# Mutational analysis of a nanobody designed against clathrin heavy chain

The target is clathrin heavy chain from Emiliania huxleyi.

Target sequence: MLYKRAKKWSKSVELSKKDKVWDEAIETTAESGDSAIAEELINFFVEQKLNTCFAAALYTCYAQLRPDVVMELAWRNNLNDFAMPFMVQTMREITNKLDTLVEKERKKEEAAAEEKKKAEE

Starting nanobody, numbered sequentially along the chain: QVQLQESGGGLVQPGGSLRLSCAASGDSPDIFYVGWYRQAPGHQRELVAVKLDGGGPDYTESVKGRFTISRDNARKMVYLQMNSLKPEDTAVYYCNAITWDPEDGRGPVGRYWGQGTQVTVSS

Predicted structure:
């Protein structure tokens, strides 16, 4: 597994693309965890008019894909129906993370204010 | 955890119809994505149809208008209705599913393949 996280991921994906083994290209990309490889793959599928493969890659490589990249690519190529579930889920995740960080920062400020109050007493 | 089993293949004459089924079993996260692939002898496997929970379906050009993918979420079944079959549709058909873990809040937690079902279209 670790040996596939280096330069071999990119070579393995390129070999699968050359051999037109789309399912292996998608799976290897997902295992790589590499955002650049995932972006390259979805661009390739859109360029090749392989819209079913684009849809498969969105959800197989979900963790590596930036929502802004996916949204723009889908919008420009009339693939919004495939990308909307991706966007809804990623927006939910981003919003939840932001809410968590905002609450964490608020508690940090309260703790600092309480320490300052104790020191003045 | 998720186990996929395809069925419904067989021999059919050109112009005929078949309905493939893909049964998903197990107590696993919800199935979010389903794809049907096929592989003809001497050819690479190709993706022919996809369906998302809340999105799709979509089809490769060679099957548009002839194939229809559908889901029965209560039974955890996915179907591929194949009409107006041609000899070029002869292949082993595979179901592929991606499960989702809403408790984790991110992405697929598993990708599963069925073992395939043979479809043969000939006189």
């Amino acid at each position: 597994m670790l040996y596939k996280r280096a330069k071999k991921w990119s070579k393995s994906v390129e070999l699968s693309k050359k051999d037109k083994v789309w399912d292996e290209a998608i799976e290897t990309t997902a295992e790589s965890g590499d955002s650049a490889i995932a972006e390259e793959l979805i661009n390739f599928f859109v360029e090749q008019k392989l819209n079913t493969c684009f849809a498969a890659a969105l959800y197989t490589c979900y963790a590596q894909l930036r929502p802004d990249v996916v949204m723009e690519l889908a919008w420009r190529n009339n693939l919004n129906d495939f990308a909307m579930p991706f966007m809804v889920q990623t927006m939910r995740e981003i919003t939840n993370k932001l809410d968590t960080l905002v609450e964490k920062e608020r508690k940090k400020e309260e703790a600092a204010a309480e320490e300052k109050k104790k020191a003045e007493e | 955890q998720v186990q996929l089993q395809e069925s419904g293949g067989g021999l059919v004459q050109p112009g005929g119809s078949l309905r493939l089924s893909c049964a998903a079993s197990g107590d696993s996260p919800d199935i979010f994505y389903v794809g049907w692939y096929r592989q003809a002898p001497g050819h690479q496997r190709e993706l022919v149809a996809v369906k998302l929970d809340g999105g799709g379906p979509d089809y490769t050009e060679s099957v548009k208008g002839r194939f229809t993918i559908s889901r029965d979420n209560a039974r955890k079944m996915v179907y591929l209705q194949m009409n107006s079959l041609k000899p070029e549709d002869t292949a082993v058909y595979y179901c592929n599913a991606i499960t989702w873990d809403p408790e984790d809040g991110r992405g697929p937690v598993g990708r599963y393949w069925g073992q395939g079902t043979q479809v043969t279209v000939s006189s």

All structures and all effects on binding described here come from computation, not experiment.

## 1. G54W

With G54W in CDR2, predicted binding is essentially unchanged, and the starting design remains the incumbent. Gly54 only grazes target Pro85, whereas Trp54 lies against target Gln89, Arg92 and Glu93 and hydrogen-bonds to Gln89 through its backbone. However, the nanobody shifts, and its framework residues Tyr37 and Leu47 lose target Asp23 and Thr52, respectively. These losses may offset the new surface.

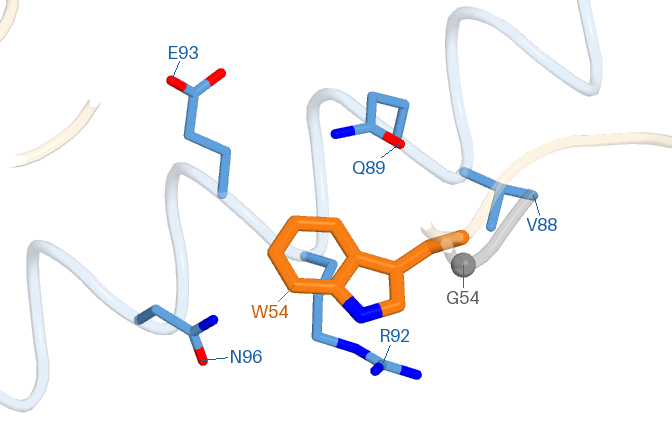
G54W near target Gln89, Arg92 and Glu93, with the old binder laid onto the new pose; the old side chain is gray, the new one orange and target residues blue. Throughout, dashed lines are the polar contacts of just the one model drawn; the description keeps to bonds found in a majority of the models.

## 2. P57E

The CDR2 mutation P57E makes the modelled interaction stronger, and this variant becomes the incumbent. Pro57 has no stable target contact, and Glu57 merely brushes target Phe82. Its neighbours gain more: binder Gly56 forms a backbone-to-backbone hydrogen bond with target Asp81, and binder Asp58 bonds to the backbone of target Thr52. Removing the proline ring plausibly lets this stretch settle against the target.

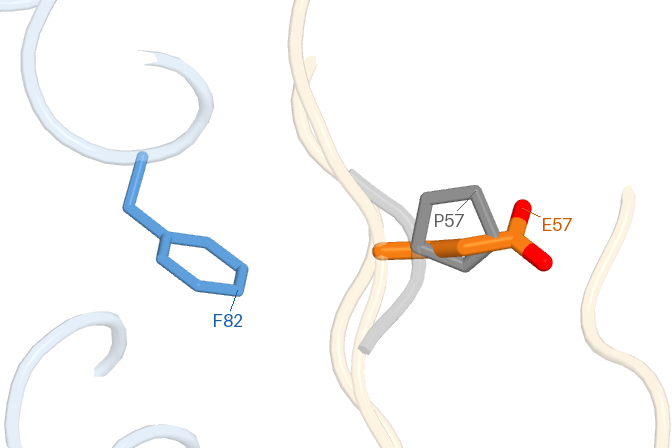
P57E beside target Phe82.

## 3. G105E

G105E, in CDR3, leaves computed binding about level and is not retained. Gly105 skims target Glu93, and Glu105 comes only marginally into contact with Glu93 and Lys97. The carboxylate forms no salt bridge with the lysine, so it probably adds little at this peripheral site.

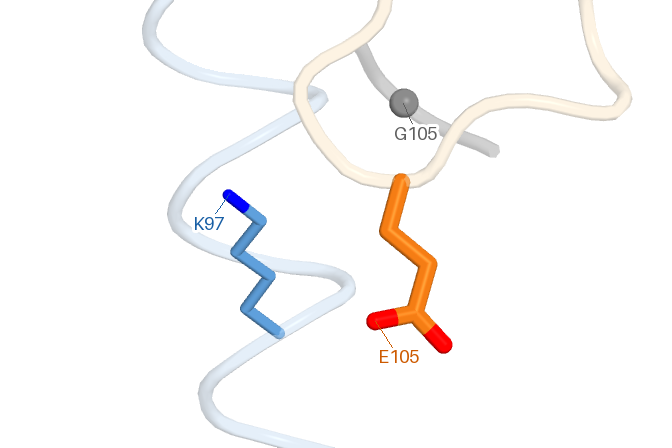
G105E and target Lys97, with the old binder laid onto the new pose.

## 4. F32H

Predicted affinity hardly moves with F32H in CDR1, and the incumbent stands. Phe32 rests on target Gln89, while the smaller, more polar His32 finds no lasting partner. Hydrogen bonds from binder Asp58 and binder Tyr59 to target Thr52 also disappear. Binder Trp100 may compensate, since it now bonds to Gln89 and packs against target Tyr59.

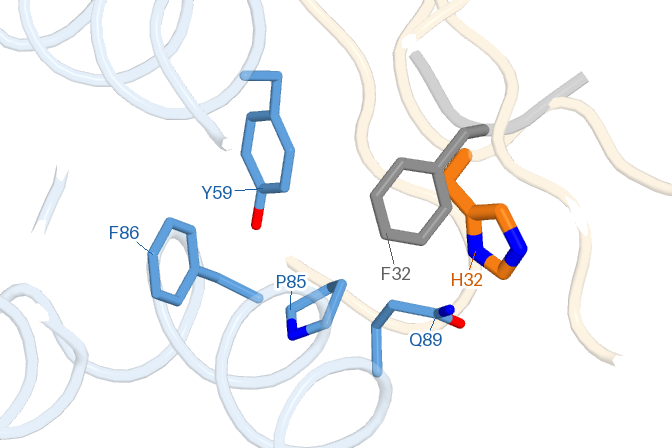
F32H with target Tyr59, Pro85, Phe86 and Gln89.

## 5. G107R

When G107R is introduced into CDR3, computed binding goes down, and the mutation is dropped. Gly107 makes a backbone hydrogen bond to target Glu93; Arg107 lacks it and only grazes target Ala63. The pose also shifts. Although binder Arg106 gains packing on target Tyr62 and Glu93, CDR2 loses contacts with target Thr52, Asp81 and Phe82. The cost probably lies in this wider displacement.

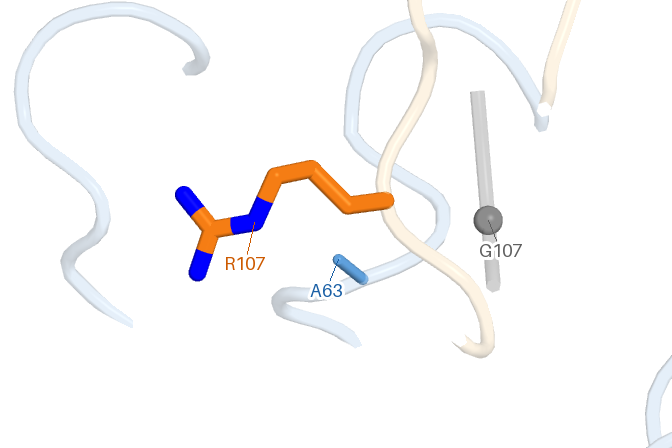
G107R near target Ala63, with the old binder laid onto the new pose.

## 6. Y33N, G56N and D58E

The variant combining Y33N in CDR1 with G56N and D58E in CDR2 is expected to be a much weaker binder and is discarded. No reliable complex is modelled, so only the old contacts can be described. Binder Tyr33 covers target Ala56 and Tyr59, binder Gly56 bonds to the backbone of target Asp81, and binder Asp58 bonds to target Thr52 while touching Phe82. Losing an aromatic ring or lengthening the acid could each spoil this fit, but their effects cannot be separated.

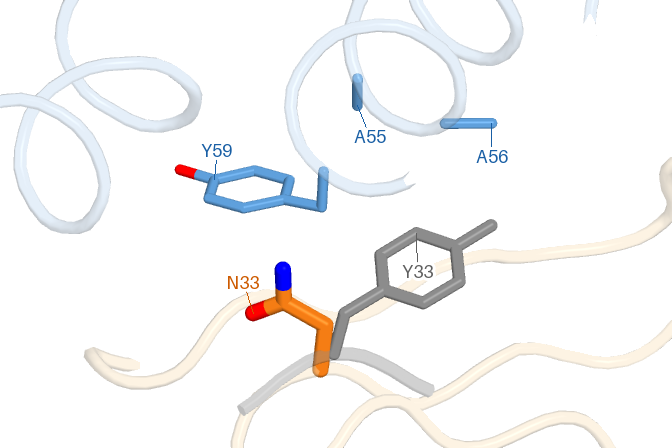
Y33N near target Ala55, Ala56 and Tyr59, with the variant laid onto the earlier design's pose.

## 7. Y33W, L52H and R106E

Predicted affinity decreases sharply with Y33W, L52H and R106E, one in each CDR, and none is kept. The variant has no dependable pose. In the incumbent, Tyr33 and Leu52 share target Tyr59, with Leu52 also covering target Phe82 and Pro85. A bulkier ring and a polar imidazole may suit this hydrophobic patch poorly, and R106E puts an acid where arginine brushes target Glu93. Any of these could contribute.

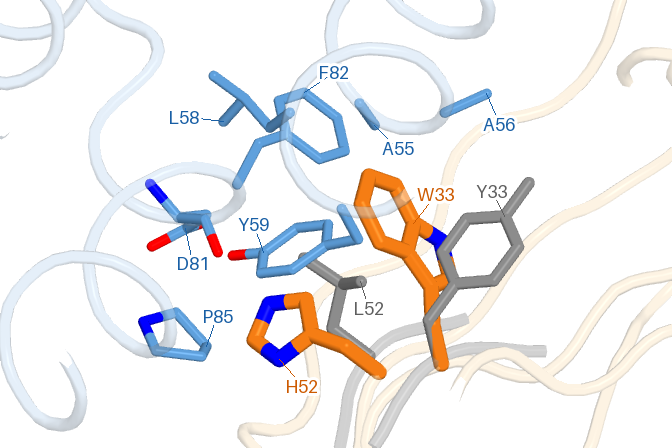
L52H and Y33W near target Ala56, Tyr59, Phe82 and Pro85, with the variant laid onto the earlier design's pose.

## 8. L52I, G55Y and I98L

With L52I and G55Y in CDR2 and I98L in CDR3, the modelled interaction gets weaker, so the incumbent is kept. Ile52 preserves the leucine's contacts, and Leu98 still meets target Tyr59. Tyr55 packs against target Met84 and Pro85, where glycine has only glancing contact with Asp81 and Pro85. However, binder Gly56 and Asp58 lose their bonds to the target backbone, and binder Phe32 leaves target Gln89. The tyrosine may disturb the glycine-rich turn, though it is not tested alone.

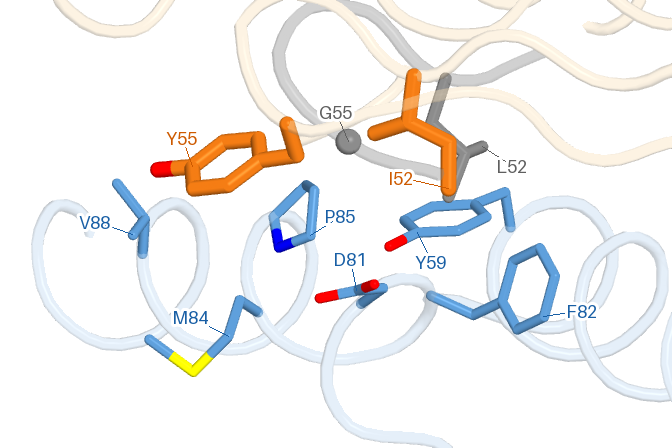
L52I and G55Y with target Tyr59, Phe82, Met84 and Pro85.

## 9. D58I

The single CDR2 mutation D58I greatly reduces predicted binding and is rejected. Asp58 hydrogen-bonds to both the side chain and the backbone of target Thr52 and lies against Phe82; with isoleucine, no credible pose emerges. A branched hydrocarbon cannot accept these bonds and may also fit badly beside the target backbone. The site appears to need a short, polar side chain.

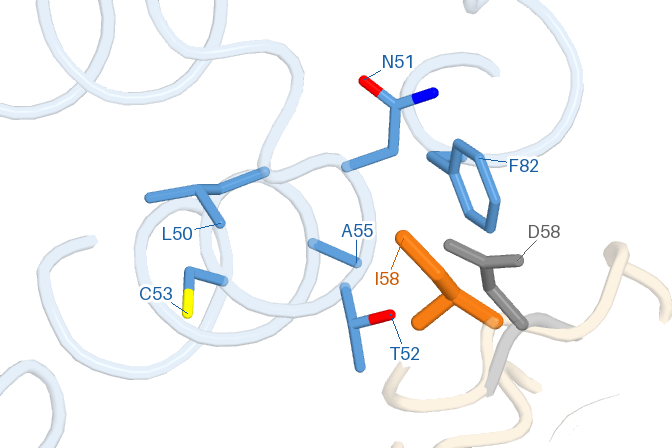
D58I near target Asn51, Thr52 and Phe82, with the variant laid onto the earlier design's pose.

## 10. V109P

Computed binding goes up with V109P in CDR3, and the mutation joins P57E in the incumbent. Val109 has no persistent contact, whereas Pro109 packs against target Tyr62, taking over from binder Pro108. Proline rings sit well on aromatic faces and restrict the backbone, which may steady the loop. The gain comes even though binder Phe32 loses target Gln89 and binder Arg111 loses target Thr60.

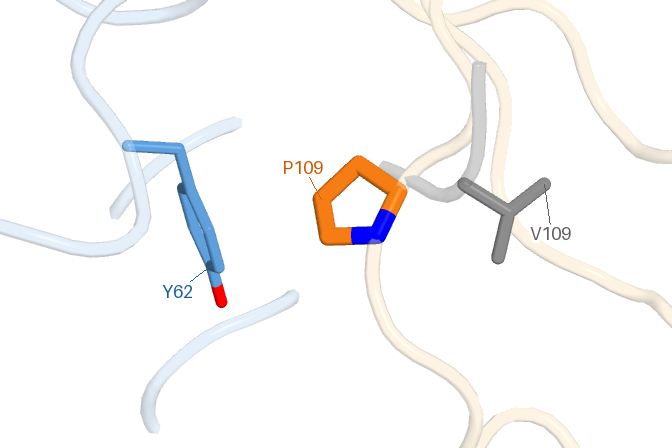
V109P beside target Tyr62.

## 11. I98L, W100K and R106L

Three CDR3 mutations, I98L, W100K and R106L, make the modelled interaction far weaker and are not carried forward. The variant cannot be placed on the target with confidence. In the incumbent, Ile98 contacts target Tyr59 and Thr60, Trp100 contacts target Tyr62 and Gln89, and Arg106 just reaches target Asn96. A charged, flexible lysine may be unsuitable on the surface the indole covers, but the two leucines could share the blame.

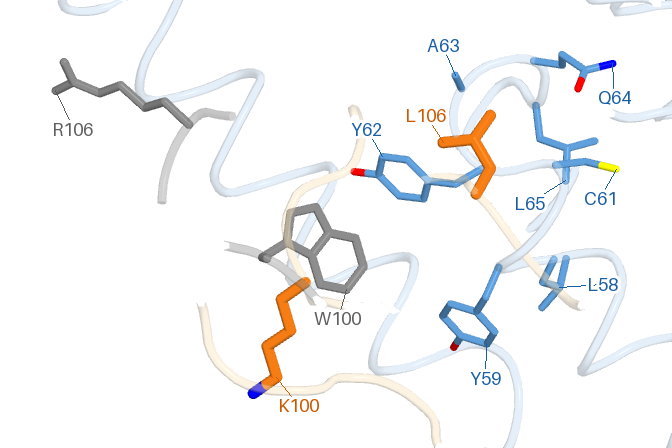
R106L and W100K near target Tyr59, Tyr62 and Ala63, with the variant laid onto the earlier design's pose.

## 12. V50P, L52V and G107M

V50P and L52V in CDR2, together with G107M in CDR3, leave predicted affinity about the same, and the incumbent stays. Pro50 keeps target Thr52 and adds Ala55, while Val52 keeps target Tyr59 and Phe82 and adds Pro85. Met107 gives up the glycine's faint contact with target Glu93. The extra packing may be balanced by the loss of hydrogen bonds from binder Asp58 and binder Tyr59 to Thr52.

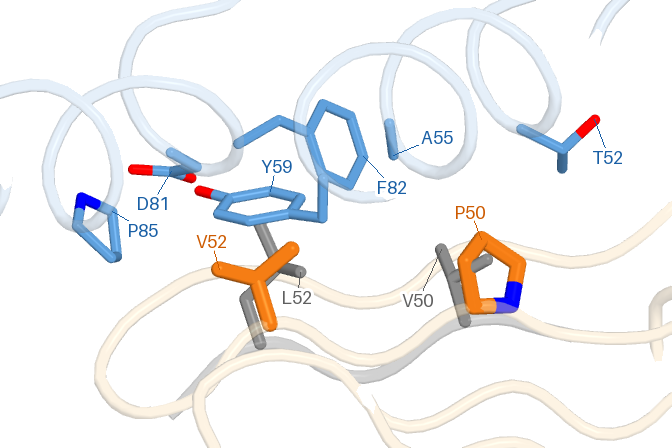
L52V and V50P with target Thr52, Ala55, Tyr59, Phe82 and Pro85.

## 13. W100P

After W100P in CDR3, predicted binding is largely unchanged, and the mutation is not adopted. Pro100 retains the tryptophan's contact with target Gln89 but not with Tyr62, which binder Phe32 now reaches. The bond between binder Gly56 and target Asp81 is also lost. A large aromatic side chain thus seems dispensable here, perhaps because Phe32 can fill in.

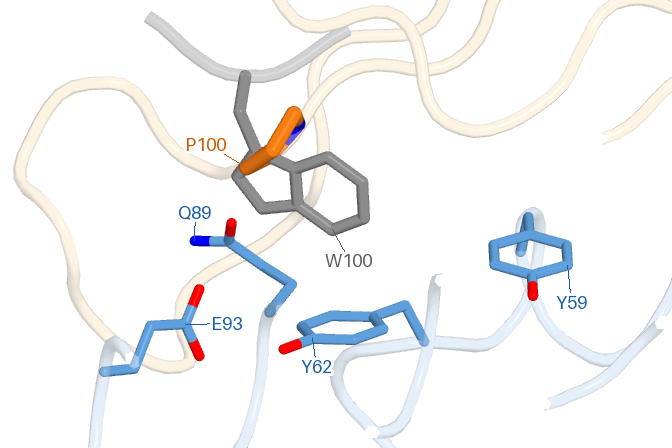
W100P with target Tyr59, Tyr62, Gln89 and Glu93.

## 14. Y33F

Predicted affinity decreases with Y33F in CDR1, so tyrosine is retained. Phe33 still covers target Ala56 and Tyr59 and even adds Ala55, but binder Asp58 and binder Tyr59 lose their hydrogen bonds to target Thr52. The hydroxyl may help organize this region. Yet variant 4 loses the same bonds without penalty, so the contacts do not fully explain the result.

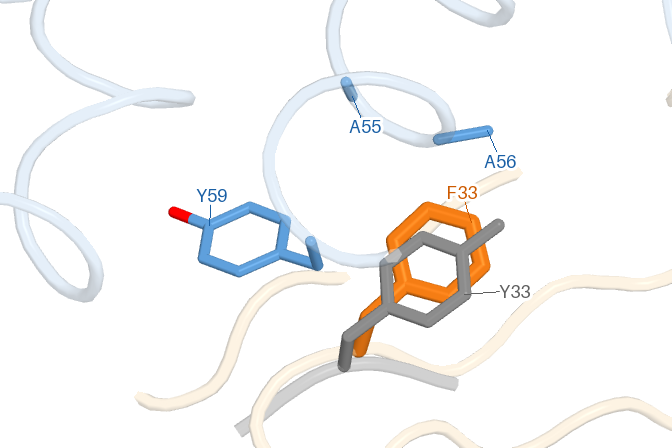
Y33F with target Ala55, Ala56 and Tyr59.

## 15. L52V, D53S and G56A

The variant carrying L52V, D53S and G56A, all in CDR2, is expected to be a stronger binder and becomes the incumbent. Val52 adds target Pro85 to the leucine's contacts with target Tyr59 and Phe82. Ser53, like the aspartate, only skims Pro85. Binder Ala56 exchanges the glycine's backbone bond to target Asp81 for packing on Asp81 and Phe82. Small side chains may fit this patch more snugly, but no single mutation can be credited; L52V also occurs in the neutral variant 12.

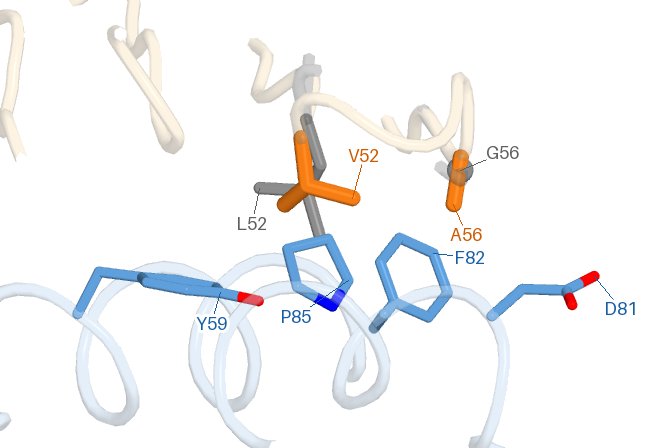
L52V and G56A with target Tyr59, Asp81, Phe82 and Pro85.

## 16. G105P

G105P in CDR3 has no clear effect on computed binding and is set aside. A slight contact with target Glu93 gives way to an equally slight one with Gln89, and the backbone of binder Gly107 gains a hydrogen bond to Gln89. As with G105E, position 105 appears too peripheral to matter much.

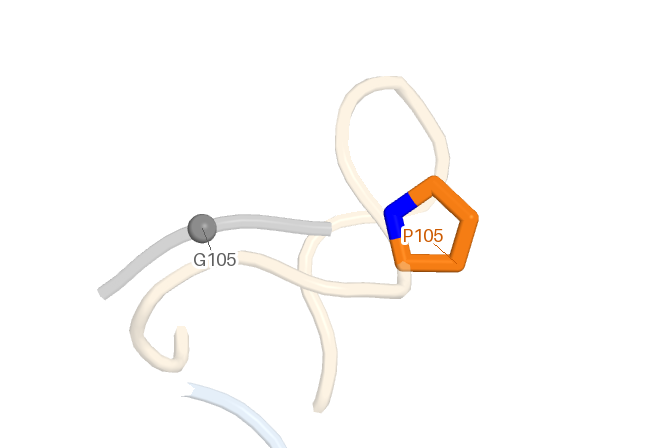
G105P, with the old binder laid onto the new pose and no target residue near enough to be drawn.

## 17. F32N, Y33F and G105P

Predicted binding is reduced when F32N and Y33F in CDR1 are combined with G105P, and the incumbent is unaltered. Asn32 keeps target Tyr59 but loses Gln89, Phe33 again adds target Ala55, and Pro105 now packs on Gln89 and Glu93. Binder Trp100 gains contacts with target Tyr59 and Tyr62, but binder Pro109 leaves Tyr62, and binder Asp58 loses its bond to the backbone of target Thr52. Y33F is a likely contributor, given its effect alone, although F32N may add to it.

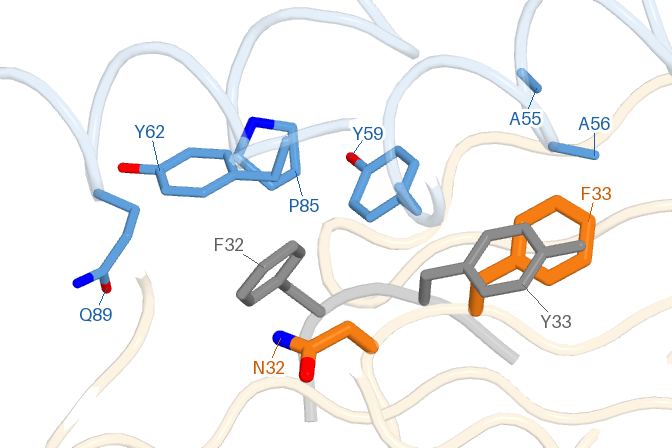
Y33F and F32N with target Ala55, Ala56, Tyr59 and Gln89.

## 18. V52I, Y59F and R106K

The modelled interaction stays about as strong with V52I and Y59F in CDR2 and R106K in CDR3, and these mutations are not taken up. Ile52 covers the same target residues as valine: Tyr59, Phe82 and Pro85. Binder Phe59, like the tyrosine, only brushes target Thr52. Lys106 loses the arginine's contact with target Glu93, which suggests that this contact contributes little.

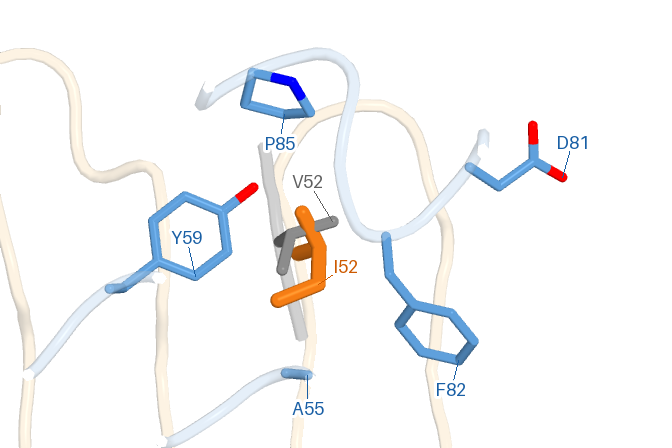
V52I with target Tyr59, Phe82 and Pro85.

## Final design and target preferences

The best design overall is variant 15, which carries L52V, D53S, G56A, P57E and V109P. It is predicted to bind far more strongly than the starting nanobody, with a confidently modelled interface.

Final sequence: QVQLQESGGGLVQPGGSLRLSCAASGDSPDIFYVGWYRQAPGHQRELVAVKVSGGAEDYTESVKGRFTISRDNARKMVYLQMNSLKPEDTAVYYCNAITWDPEDGRGPPGRYWGQGTQVTVSS

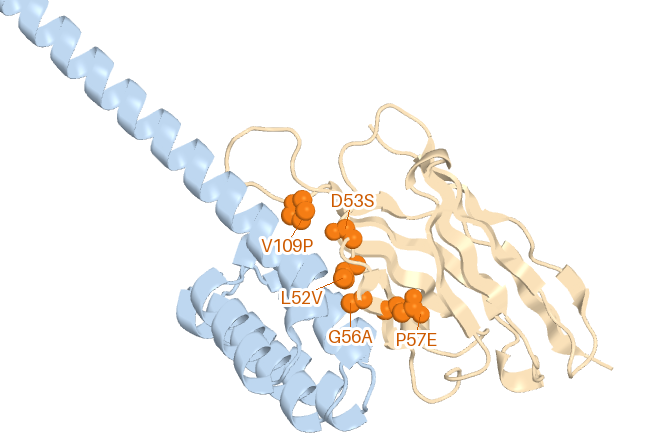
The whole final complex, with the target pale blue, the binder pale orange and side chains that differ from the start shown as orange spheres.

The predictions favor a binder that covers the largely hydrophobic surface around target Ala56, Tyr59, Phe82 and Pro85. Tyrosine suits binder position 33 better than phenylalanine. Position 52 takes an aliphatic residue such as valine or isoleucine, accompanied in the best design by small residues at 53 and 56, while Ile98 covers target Tyr59 and Thr60. Next to this patch, target Thr52 is best served by aspartate at binder position 58, with glutamate preferred to proline at 57. In CDR3, proline at 109 is favored against target Tyr62.

In the final model, binder Arg45 and Arg111 also form salt bridges with the acidic patch at target Asp23 and Glu27, and binder Gln44 bonds to target Glu24, although no mutation tests these contacts. Positions 32, 54, 100 and 105 each accept a substitution without a predicted gain.

The computed outcomes argue against isoleucine at 58, phenylalanine at 33 and arginine at 107, and, less specifically, against altering several central contact residues to very different side chains at once. Added bulk is not expected to help in itself; the favored changes are compact ones that appear to seat CDR2 and CDR3 on the target.